# Shaping an antibody interface on sulfiredoxin

The binder, an antibody Fv, covers a patch of Arabidopsis thaliana chloroplastic/mitochondrial sulfiredoxin made up of a strand, a charged helical turn and a largely nonpolar loop at the end of a helix.

Target sequence: NGSPPVIGGSSGGVGPMIVELPLEKIRRPLMRTRSNDQNKVKELMDSIRQIGLQVPIDVIEVDGTYYGFSGCHRYEAHQKLGLPTIRCKIRKGTKETLRHHLR

Starting design: VH: EVQLVESGGGLVQPGGSLRLSCAASGFAFSVLWMNWVRQAPGKGLEWVGEIRNKPNSYTTHYAESVKGRFTISRDDSKNSLYLQMNSLKTEDTAVYYCARAVEIRYSPGTYFYFMDPWGQGTTVTVSS VL: DIVMTQTPLSLSVTPGQPASISCKSSQSGNERLQKASLNWVLQKPGQSPQRLIYEVSTRSSGVPDRFSGSGSGTDFTLKISRVEAEDVGVYYCMQGLSLPTFGQGTKLEIK

In silico complex, binder last:
């Protein structure tokens, strides 16, 4: 559909868009089959503190819900930094897209 | 684990000065904008002012009621926010909260702003 | 400054019954809808304010789904589908489009 959804309504999105999303809005269904490399997380934390996140994490929007299947080191770095939002590259997906990532 | 703790409140006479502090922990303080909000006894919330981060040149903005009398500053190396209050009036009697400001942008023209978390507050009483 | 007007200023509700709080802003416009930073903040007795709902309708983490926010333009509503004793407190709407401003607050009590 159109642009990324306005909060408070369900709507479809369009192709990739760089935005800042609350961490709490991003579902992470594949969270933990293994732990992240803590040295890499620490390096990212230092970089983010000084110059911000350079490479946004990938997020799929399905029926107004945001899903992140990648970017686990960058996401953990934001959690450890206590930051409320993260730069995301959003694209629209479908329930089939979601099923594909969950297999 | 994200915490804001205000301090420095107390009793002061009209015309006096007081400096409030807000200690931040559990997040990268230097990245976020910060607010002061106050609440007079039995009254609602009133925004006092904001201070932005270093990429925004630490720009400050104030409510008209305090402009010229209050100064907001921050020390990112100490994770601390300050409110210098001068020429205090009885109307400045309130609990003062610090709050972390968060901006969300979804697209050009789509902008949201909220405050989270809030501190526990520190009480300022301006009375003779 | 954008003035936020809440109604009612006080509510007394029997547990299990719904509650509805209105918030109207002095500034309207379709462009401002996309830039409206409408929030609901709850201050429980003896506590500091806490974020309840942001972006008009997004519940903060841990907020039960019996709370819902809606609205557009200048008219916004917070609804509680079934009020519980823990919901007592003062509810403020807040906008951050310009300089942040708060509504007067709505005190919710259990009768």
């Amino acid at each position: 559909n159109g642009s990324p959804p306005v909060i408070g309504g369900s709507s479809g999105g369009v192709g990739p868009m760089i935005v800042e999303l609350p961490l709490e809005k991003i579902r992470r269904p594949l969270m933990r089959t293994r732990s992240n490399d803590q040295n890499k997380v620490k390096e990212l934390m230092d970089s983010i503190r000084q110059i911000g996140l350079q490479v946004p994490i990938d997020v799929i929007e399905v029926d107004g819900t945001y899903y992140g299947f990648s970017g686990c080191h960058r996401y953990e770095a934001h959690q450890k930094l206590g930051l409320p939002t993260i730069r995301c590259k959003i694209r629209k997906g479908t329930k089939e897209t979601l099923r594909h990532h969950l297999r | 684990e994200v915490q804001l703790v205000e301090s420095g409140g107390g009793l002061v006479q009209p015309g006096g000065s007081l400096r409030l502090s807000c200690a931040a922990s559990g997040f990268a303080f230097s990245v976020l904008w910060m607010n002061w909000v106050r609440q007079a006894p039995g009254k609602g919330l009133e925004w006092v002012g904001e201070i932005r981060n270093k990429p925004n040149s630490y720009t400050t903005h104030y409510a008209e009621s305090v402009k010229g009398r209050f100064t907001i500053s921050r020390d990112d190396s100490k994770n601390s926010l300050y409110l210098q209050m001068n020429s205090l009036k009885t109307e400045d009697t309130a609990v003062y909260y610090c709050a972390r400001a968060v901006e969300i942008r979804y697209s050009p023209g789509t902008y949201f702003y909220f405050m989270d978390p809030w501190g526990q507050g520190t009480t300022v009483t301006v009375s003779s | 400054d954008i003035v936020m007007t809440q109604t009612p200023l006080s509510l007394s509700v029997t547990p299990g019954q719904p509650a509805s709080i209105s918030c109207k802003s002095s500034q309207s416009g379709n462009e401002r809808l996309q830039k409206a930073s409408l929030n609901w903040v709850l201050q429980k007795p003896g506590q500091s304010p806490q974020r309840l709902i942001y972006e008009v309708s997004t519940r903060s983490s841990g907020v039960p789904d019996r709370f819902s926010g809606s609205g557009s333009g200048t008219d916004f509503t917070l609804k509680i589908s079934r009020v519980e004793a823990e919901d007592v407190g003062v509810y403020y709407c807040m906008q951050g489009l310009s300089l942040p401003t708060f509504g007067q607050g709505t005190k919710l009590e259990i009768k």

All structures and binding outcomes here are computer predictions, not measurements. Numbering is sequential along each chain. Binder residues are marked VH or VL, and unmarked residues belong to the target. Each trial starts from the running best and is compared with it.

## Trial 1: VH L32Y

Problem: VH Leu32, in CDR-H1, rests against Pro84. How does tyrosine fare there?

Solution: It is predicted to bind worse. No reliable pose emerges, but the larger, more polar ring may fit poorly against the proline.

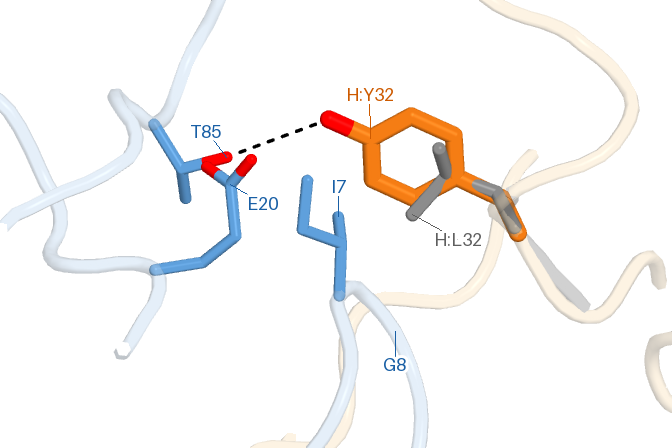
VH L32Y near Ile7, Gly8, Glu20 and Thr85, with the old side chain in gray overlaid on the new pose, the new one orange and target residues blue. Dashes in these pictures mark polar contacts in a single prediction; only those that persist from model to model count as bonds in the text.

## Trial 2: VH F27Y

Problem: VH Phe27, in CDR-H1, lies against Gly82. What does adding a hydroxyl do?

Solution: Predicted binding is about the same. The ring still covers Gly82, although the pose shifts and framework residue VL Arg51 loses its salt bridge to Glu24.

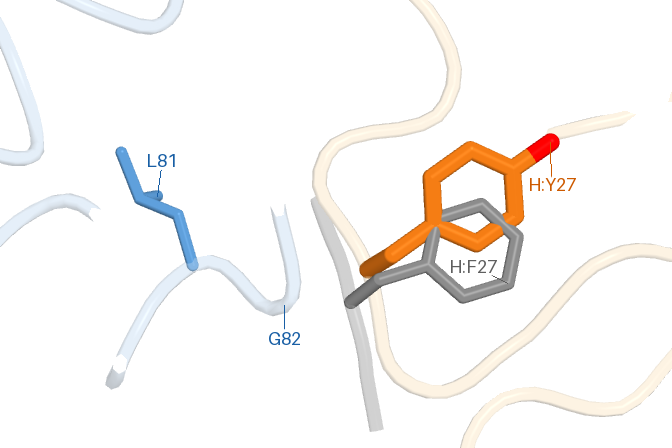
VH F27Y beside Leu81 and Gly82.

## Trial 3: VL E55F

Problem: VL Glu55, in CDR-L2, forms a salt bridge with Lys25. What happens with phenylalanine?

Solution: The modelled interface probably deteriorates. Phenylalanine cannot pair with the charge, but without a dependable pose the cause stays open.

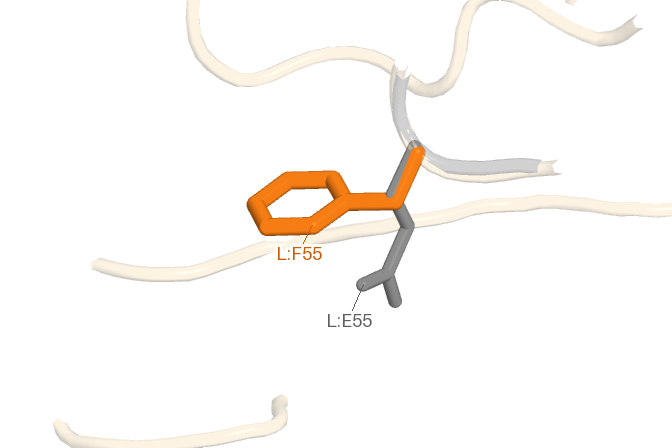
VL E55F, with no target residue in the frame.

## Trial 4: VH F27L

Problem: What if leucine replaces the VH Phe27 ring over Gly82?

Solution: The design is predicted to bind far worse, and its pose is uncertain. Since tyrosine is tolerated, the exposed glycine backbone likely suits a flat ring better than a branched chain.

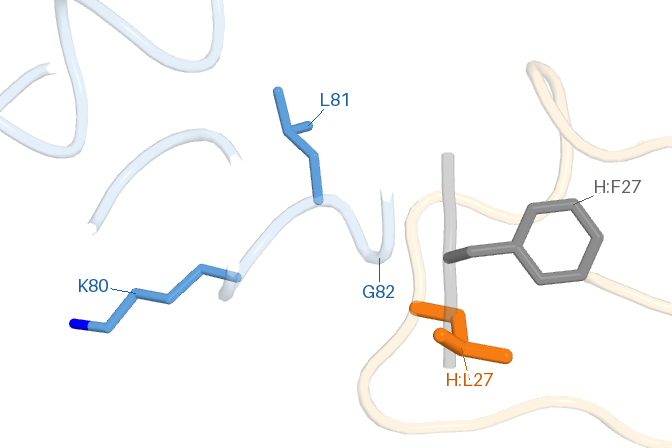
VH F27L with Lys80, Leu81 and Gly82.

## Trial 5: VH G26M/VL S57Q

Problem: VH Gly26 in CDR-H1 grazes Leu81 and Gly82, while VL Ser57 in CDR-L2 has no steady contact. What do longer side chains bring?

Solution: The pair is disfavored by the calculation, with no clear pose. Losing glycine's flexibility might strain the loop, but neither swap is tested alone.

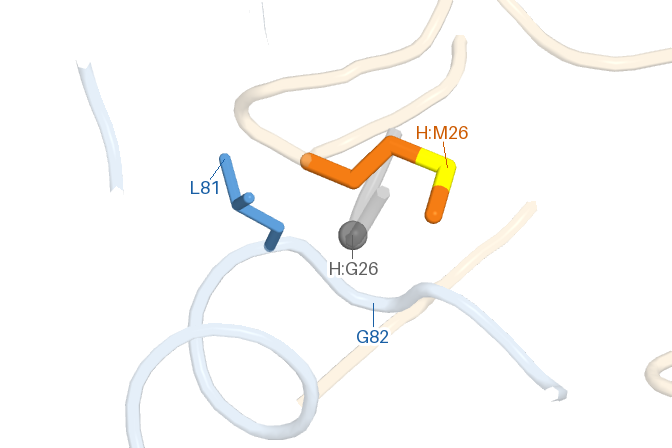
VH G26M beside Leu81 and Gly82.

## Trial 6: VH R105V/F112V

Problem: In CDR-H3, VH Arg105 hydrogen-bonds to Glu20, backbone to backbone, and VH Phe112 has no stable partner. How do valines compare?

Solution: They are predicted to diminish binding. Valine could make the same backbone bond, and no trustworthy pose is available to explain the loss.

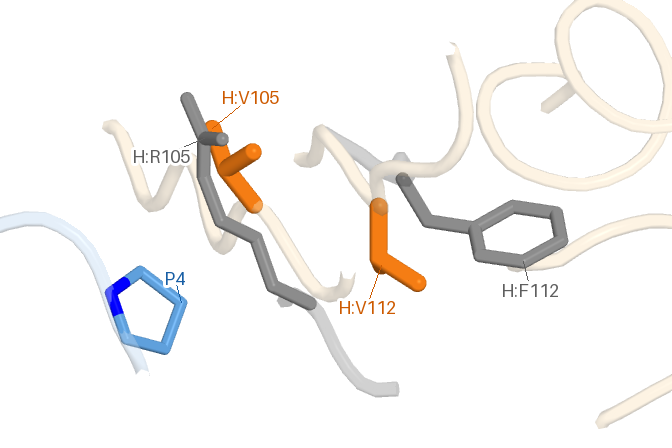
VH R105V/F112V with Pro4.

## Trial 7: VH Y106F

Problem: VH Tyr106, in CDR-H3, touches Val19 and Leu21 and hydrogen-bonds to Lys25. What follows from removing its hydroxyl?

Solution: The calculation is essentially indifferent. In a shifted pose, the ring meets Ile7 and its backbone bonds to that of Gly8, perhaps offsetting the lost contacts.

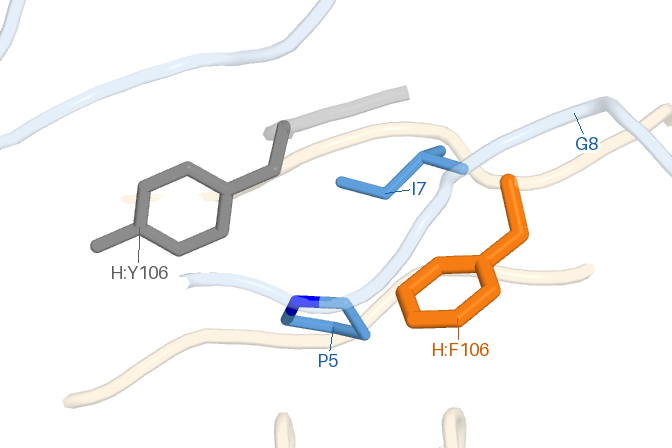
VH Y106F near Pro5, Ile7 and Gly8.

## Trial 8: VH S30Y/F112L

Problem: VH Ser30 in CDR-H1 brushes Arg49, and VH Phe112 has no lasting contact. What do tyrosine and leucine change?

Solution: Predicted binding holds level. VH Tyr30 hydrogen-bonds to the backbone of Ile48 and Arg49, and VH Leu112 meets Pro22. The shifted pose takes VH Ala28 off Leu81, so gains and losses may cancel.

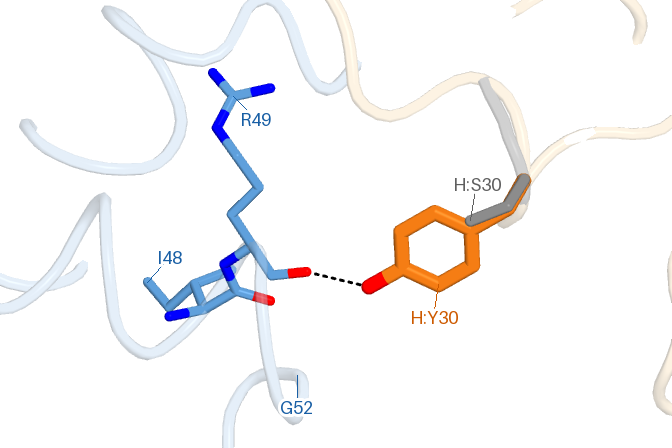
VH S30Y with Ile48, Arg49 and Gly52.

## Trial 9: VH R100S/VL S60Y

Problem: VH Arg100 in CDR-H3 hydrogen-bonds to the Gly82 backbone and leans on Pro84. VL Ser60 in CDR-L2 skims Glu24. What if the first shrinks and the second grows?

Solution: The modelled interface deteriorates sharply, leaving no reliable pose. Serine likely cannot match arginine's reach to the loop, though the tyrosine may share the blame.

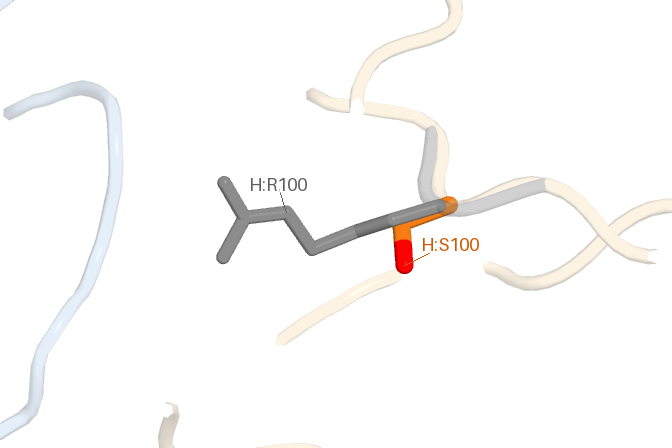
VH R100S, with no target residue in the frame.

## Trial 10: VH A28W/R100L

Problem: VH Ala28 in CDR-H1 touches Leu81 and Leu83 and shares a backbone hydrogen bond with Leu81. VH Arg100 holds Gly82 and Pro84. How do tryptophan and leucine fare?

Solution: The pair is predicted to bind worse, with an unsettled pose. Both trials that remove VH Arg100 lose ground, suggesting its hydrogen bond matters, but tryptophan's bulk could also contribute.

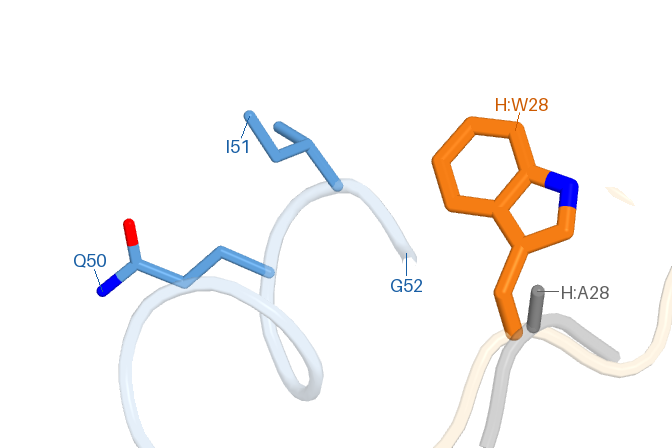
VH A28W near Gln50, Ile51 and Gly52.

## Trial 11: VL T58V

Problem: VL Thr58, in CDR-L2, sits against Lys25. What does trading its hydroxyl for a methyl do?

Solution: Expected binding hardly moves. Valine's similar shape may suffice, though the pose is too uncertain to tell.

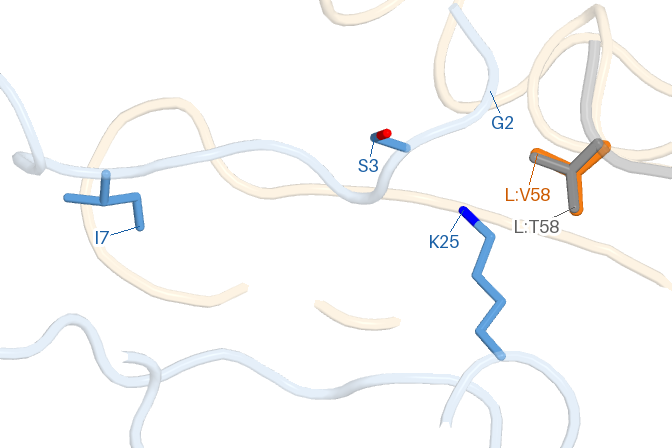
VL T58V with Gly2, Ser3, Ile7 and Lys25.

## Trial 12: VH E103D

Problem: VH Glu103, in CDR-H3, only grazes Glu20 and Thr85. How does a shorter acid compare?

Solution: The calculation rates them about equal. As the pose shifts, aspartate merely brushes Gly2, so neither acid seems to contribute much.

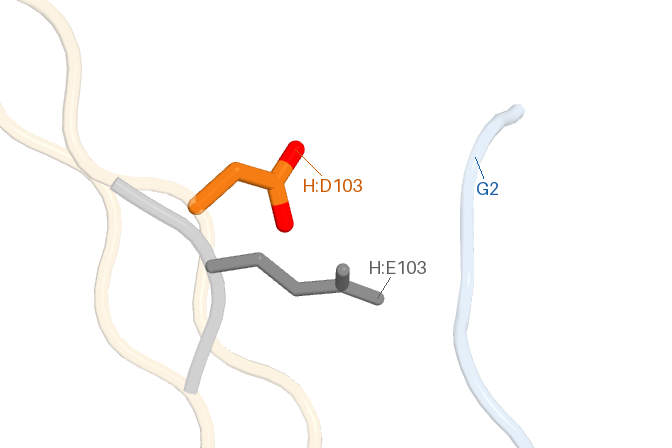
VH E103D beside Gly2.

## Trial 13: VL E55W/S57T

Problem: VL Glu55 pairs with Lys25, while VL Ser57 lacks a regular partner. What happens with tryptophan and threonine?

Solution: Predicted binding stays much the same. The pose shifts, VL Trp55 lies against Pro5, Ile7 and Pro22, and VL Thr57 hydrogen-bonds to the Ile7 backbone. These contacts may make up for the salt bridge.

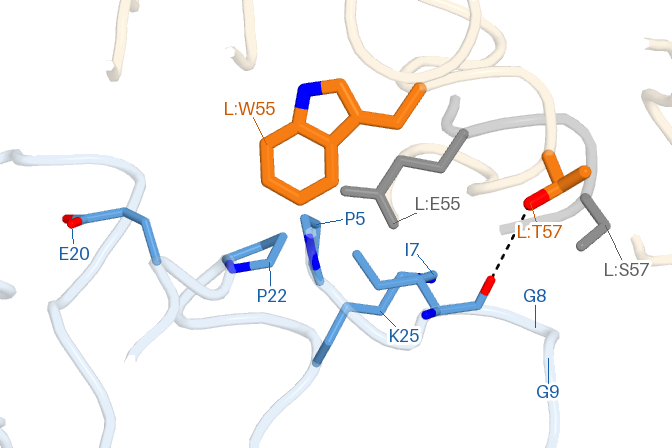
VL E55W/S57T near Pro5, Ile7, Pro22 and Lys25.

## Trial 14: VL E55V

Problem: What if a small nonpolar valine replaces VL Glu55 opposite Lys25?

Solution: There is little predicted change, so the starting design remains the running best. The pose is different and valine finds no steady contact, suggesting the salt bridge is dispensable.

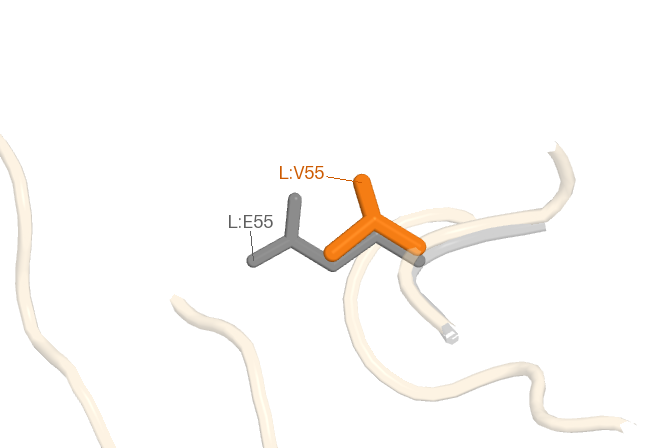
VL E55V, with no target residue in the frame.

## Trial 15: VH V31L/Y106R

Problem: VH Val31 in CDR-H1 touches Leu83, and VH Tyr106 contacts Val19, Leu21 and Lys25. What do leucine and arginine bring?

Solution: The pair is slightly favored by the calculation and becomes the running best. In a shifted pose, VH Leu31 reaches Ile48 and Arg49 as well as Leu83, while VH Arg106 rests on Val19. Leucine's longer nonpolar reach may help, but the two effects cannot be separated.

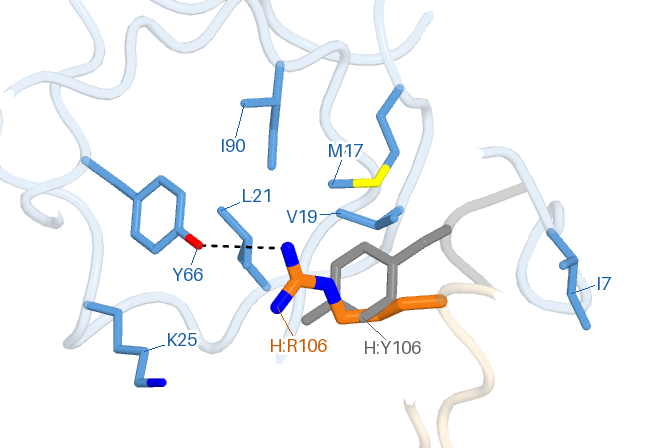
VH Y106R near Met17, Val19, Leu21, Lys25 and Tyr66.

## Trial 16: VH I104Y

Problem: VH Ile104, in CDR-H3, now lies against Glu20 and Thr85. How does tyrosine compare?

Solution: It is predicted to boost binding greatly and is carried forward. The ring spans Glu20, Pro22 and Thr85. As the pose shifts, VH Arg105 regains its backbone bond to Glu20, VH Arg106 reaches Leu21, and VH Phe112 leaves Pro22. Aromatic rings stack well on proline, which likely helps seat the loop along the strand.

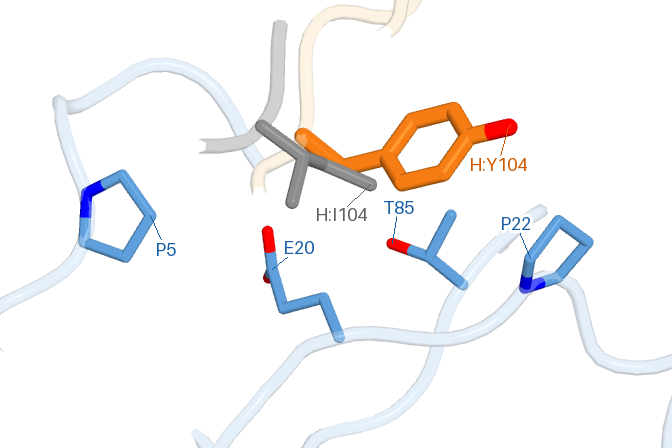
VH I104Y with Pro5, Glu20, Pro22 and Thr85.

## Trial 17: VH E103Y

Problem: VH Glu103 now skims Asn1 and Glu20. What does tyrosine do here?

Solution: Predicted binding is about level, and the swap is not kept. Despite a shifted pose, the ring scarcely reaches Glu20 and apparently has little surface to cover.

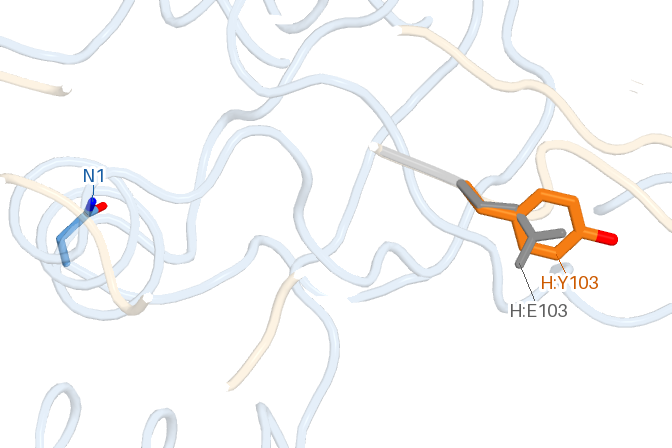
VH E103Y beside Asn1.

## Trial 18: VH A28V

Problem: VH Ala28 touches Leu81 and bonds to its backbone. What follows from enlarging it to valine?

Solution: The calculation shows no real preference, so alanine stays. Valine keeps the bond and adds Arg49 and Leu83 in a shifted pose, perhaps redundantly, since VH Leu31 already covers that area.

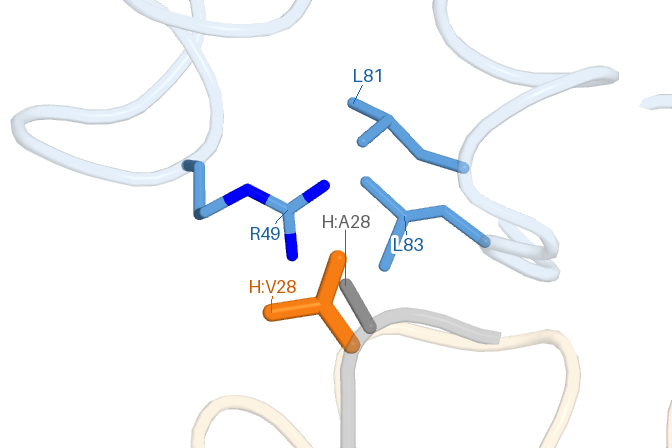
VH A28V with Arg49, Leu81 and Leu83.

## Trial 19: VH Y111I

Problem: VH Tyr111, in CDR-H3, lightly brushes Pro4 and Pro5. How does isoleucine fare?

Solution: The modelled interface improves, and the swap is kept. Isoleucine has no steady hold on the target, so the contacts do not explain the gain.

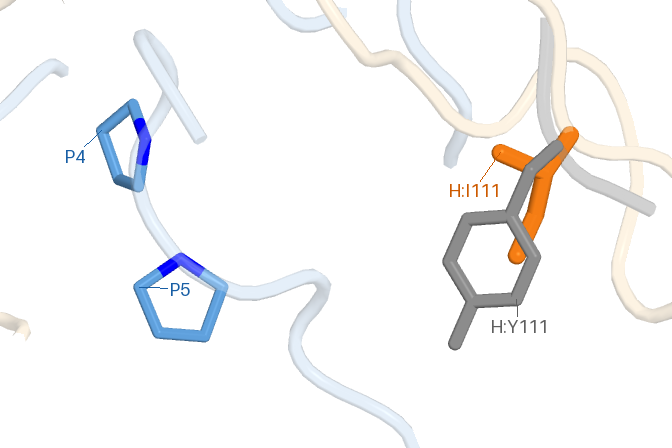
VH Y111I with Pro4 and Pro5.

## What this target wants

The overall best design carries VH V31L/I104Y/Y106R/Y111I and is predicted to bind far better than the start, with a confidently modelled interface.

Final design: VH: EVQLVESGGGLVQPGGSLRLSCAASGFAFSLLWMNWVRQAPGKGLEWVGEIRNKPNSYTTHYAESVKGRFTISRDDSKNSLYLQMNSLKTEDTAVYYCARAVEYRRSPGTIFYFMDPWGQGTTVTVSS VL: DIVMTQTPLSLSVTPGQPASISCKSSQSGNERLQKASLNWVLQKPGQSPQRLIYEVSTRSSGVPDRFSGSGSGTDFTLKISRVEAEDVGVYYCMQGLSLPTFGQGTKLEIK

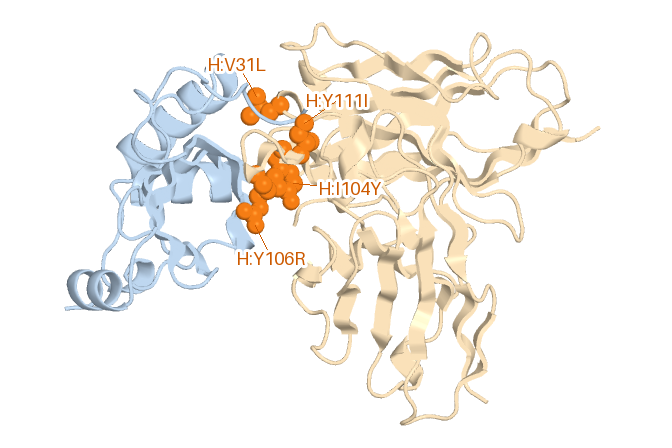
The final complex, with the target pale blue, the binder pale orange and the changed side chains as orange spheres.

Along the strand, the predictions favor tyrosine at VH 104, covering Glu20, Pro22 and Thr85, next to a backbone bond from VH 105 to Glu20. They also prefer isoleucine to tyrosine at VH 111. More mildly, they favor VH Leu31 against Arg49 and Leu83 together with VH Arg106, which ends up on Leu21 and hydrogen-bonded to Tyr66, though near the like charge of Lys25.

At the loop, they favor an aromatic ring at VH 27 over Gly82, leucine at VH 32 against Pro84, and probably arginine at VH 100. At the charged turn, VL Arg51 and VL Tyr54 meet Glu24, while the more tolerant VL Glu55 and VL Thr58 meet Lys25.

The predictions argue against leucine at VH 27, tyrosine at VH 32 and probably phenylalanine at VL 55. Paired swaps also suggest caution in replacing VH Gly26, VH Arg100 or VH Arg105. Extra contacts alone often leave predicted binding unchanged.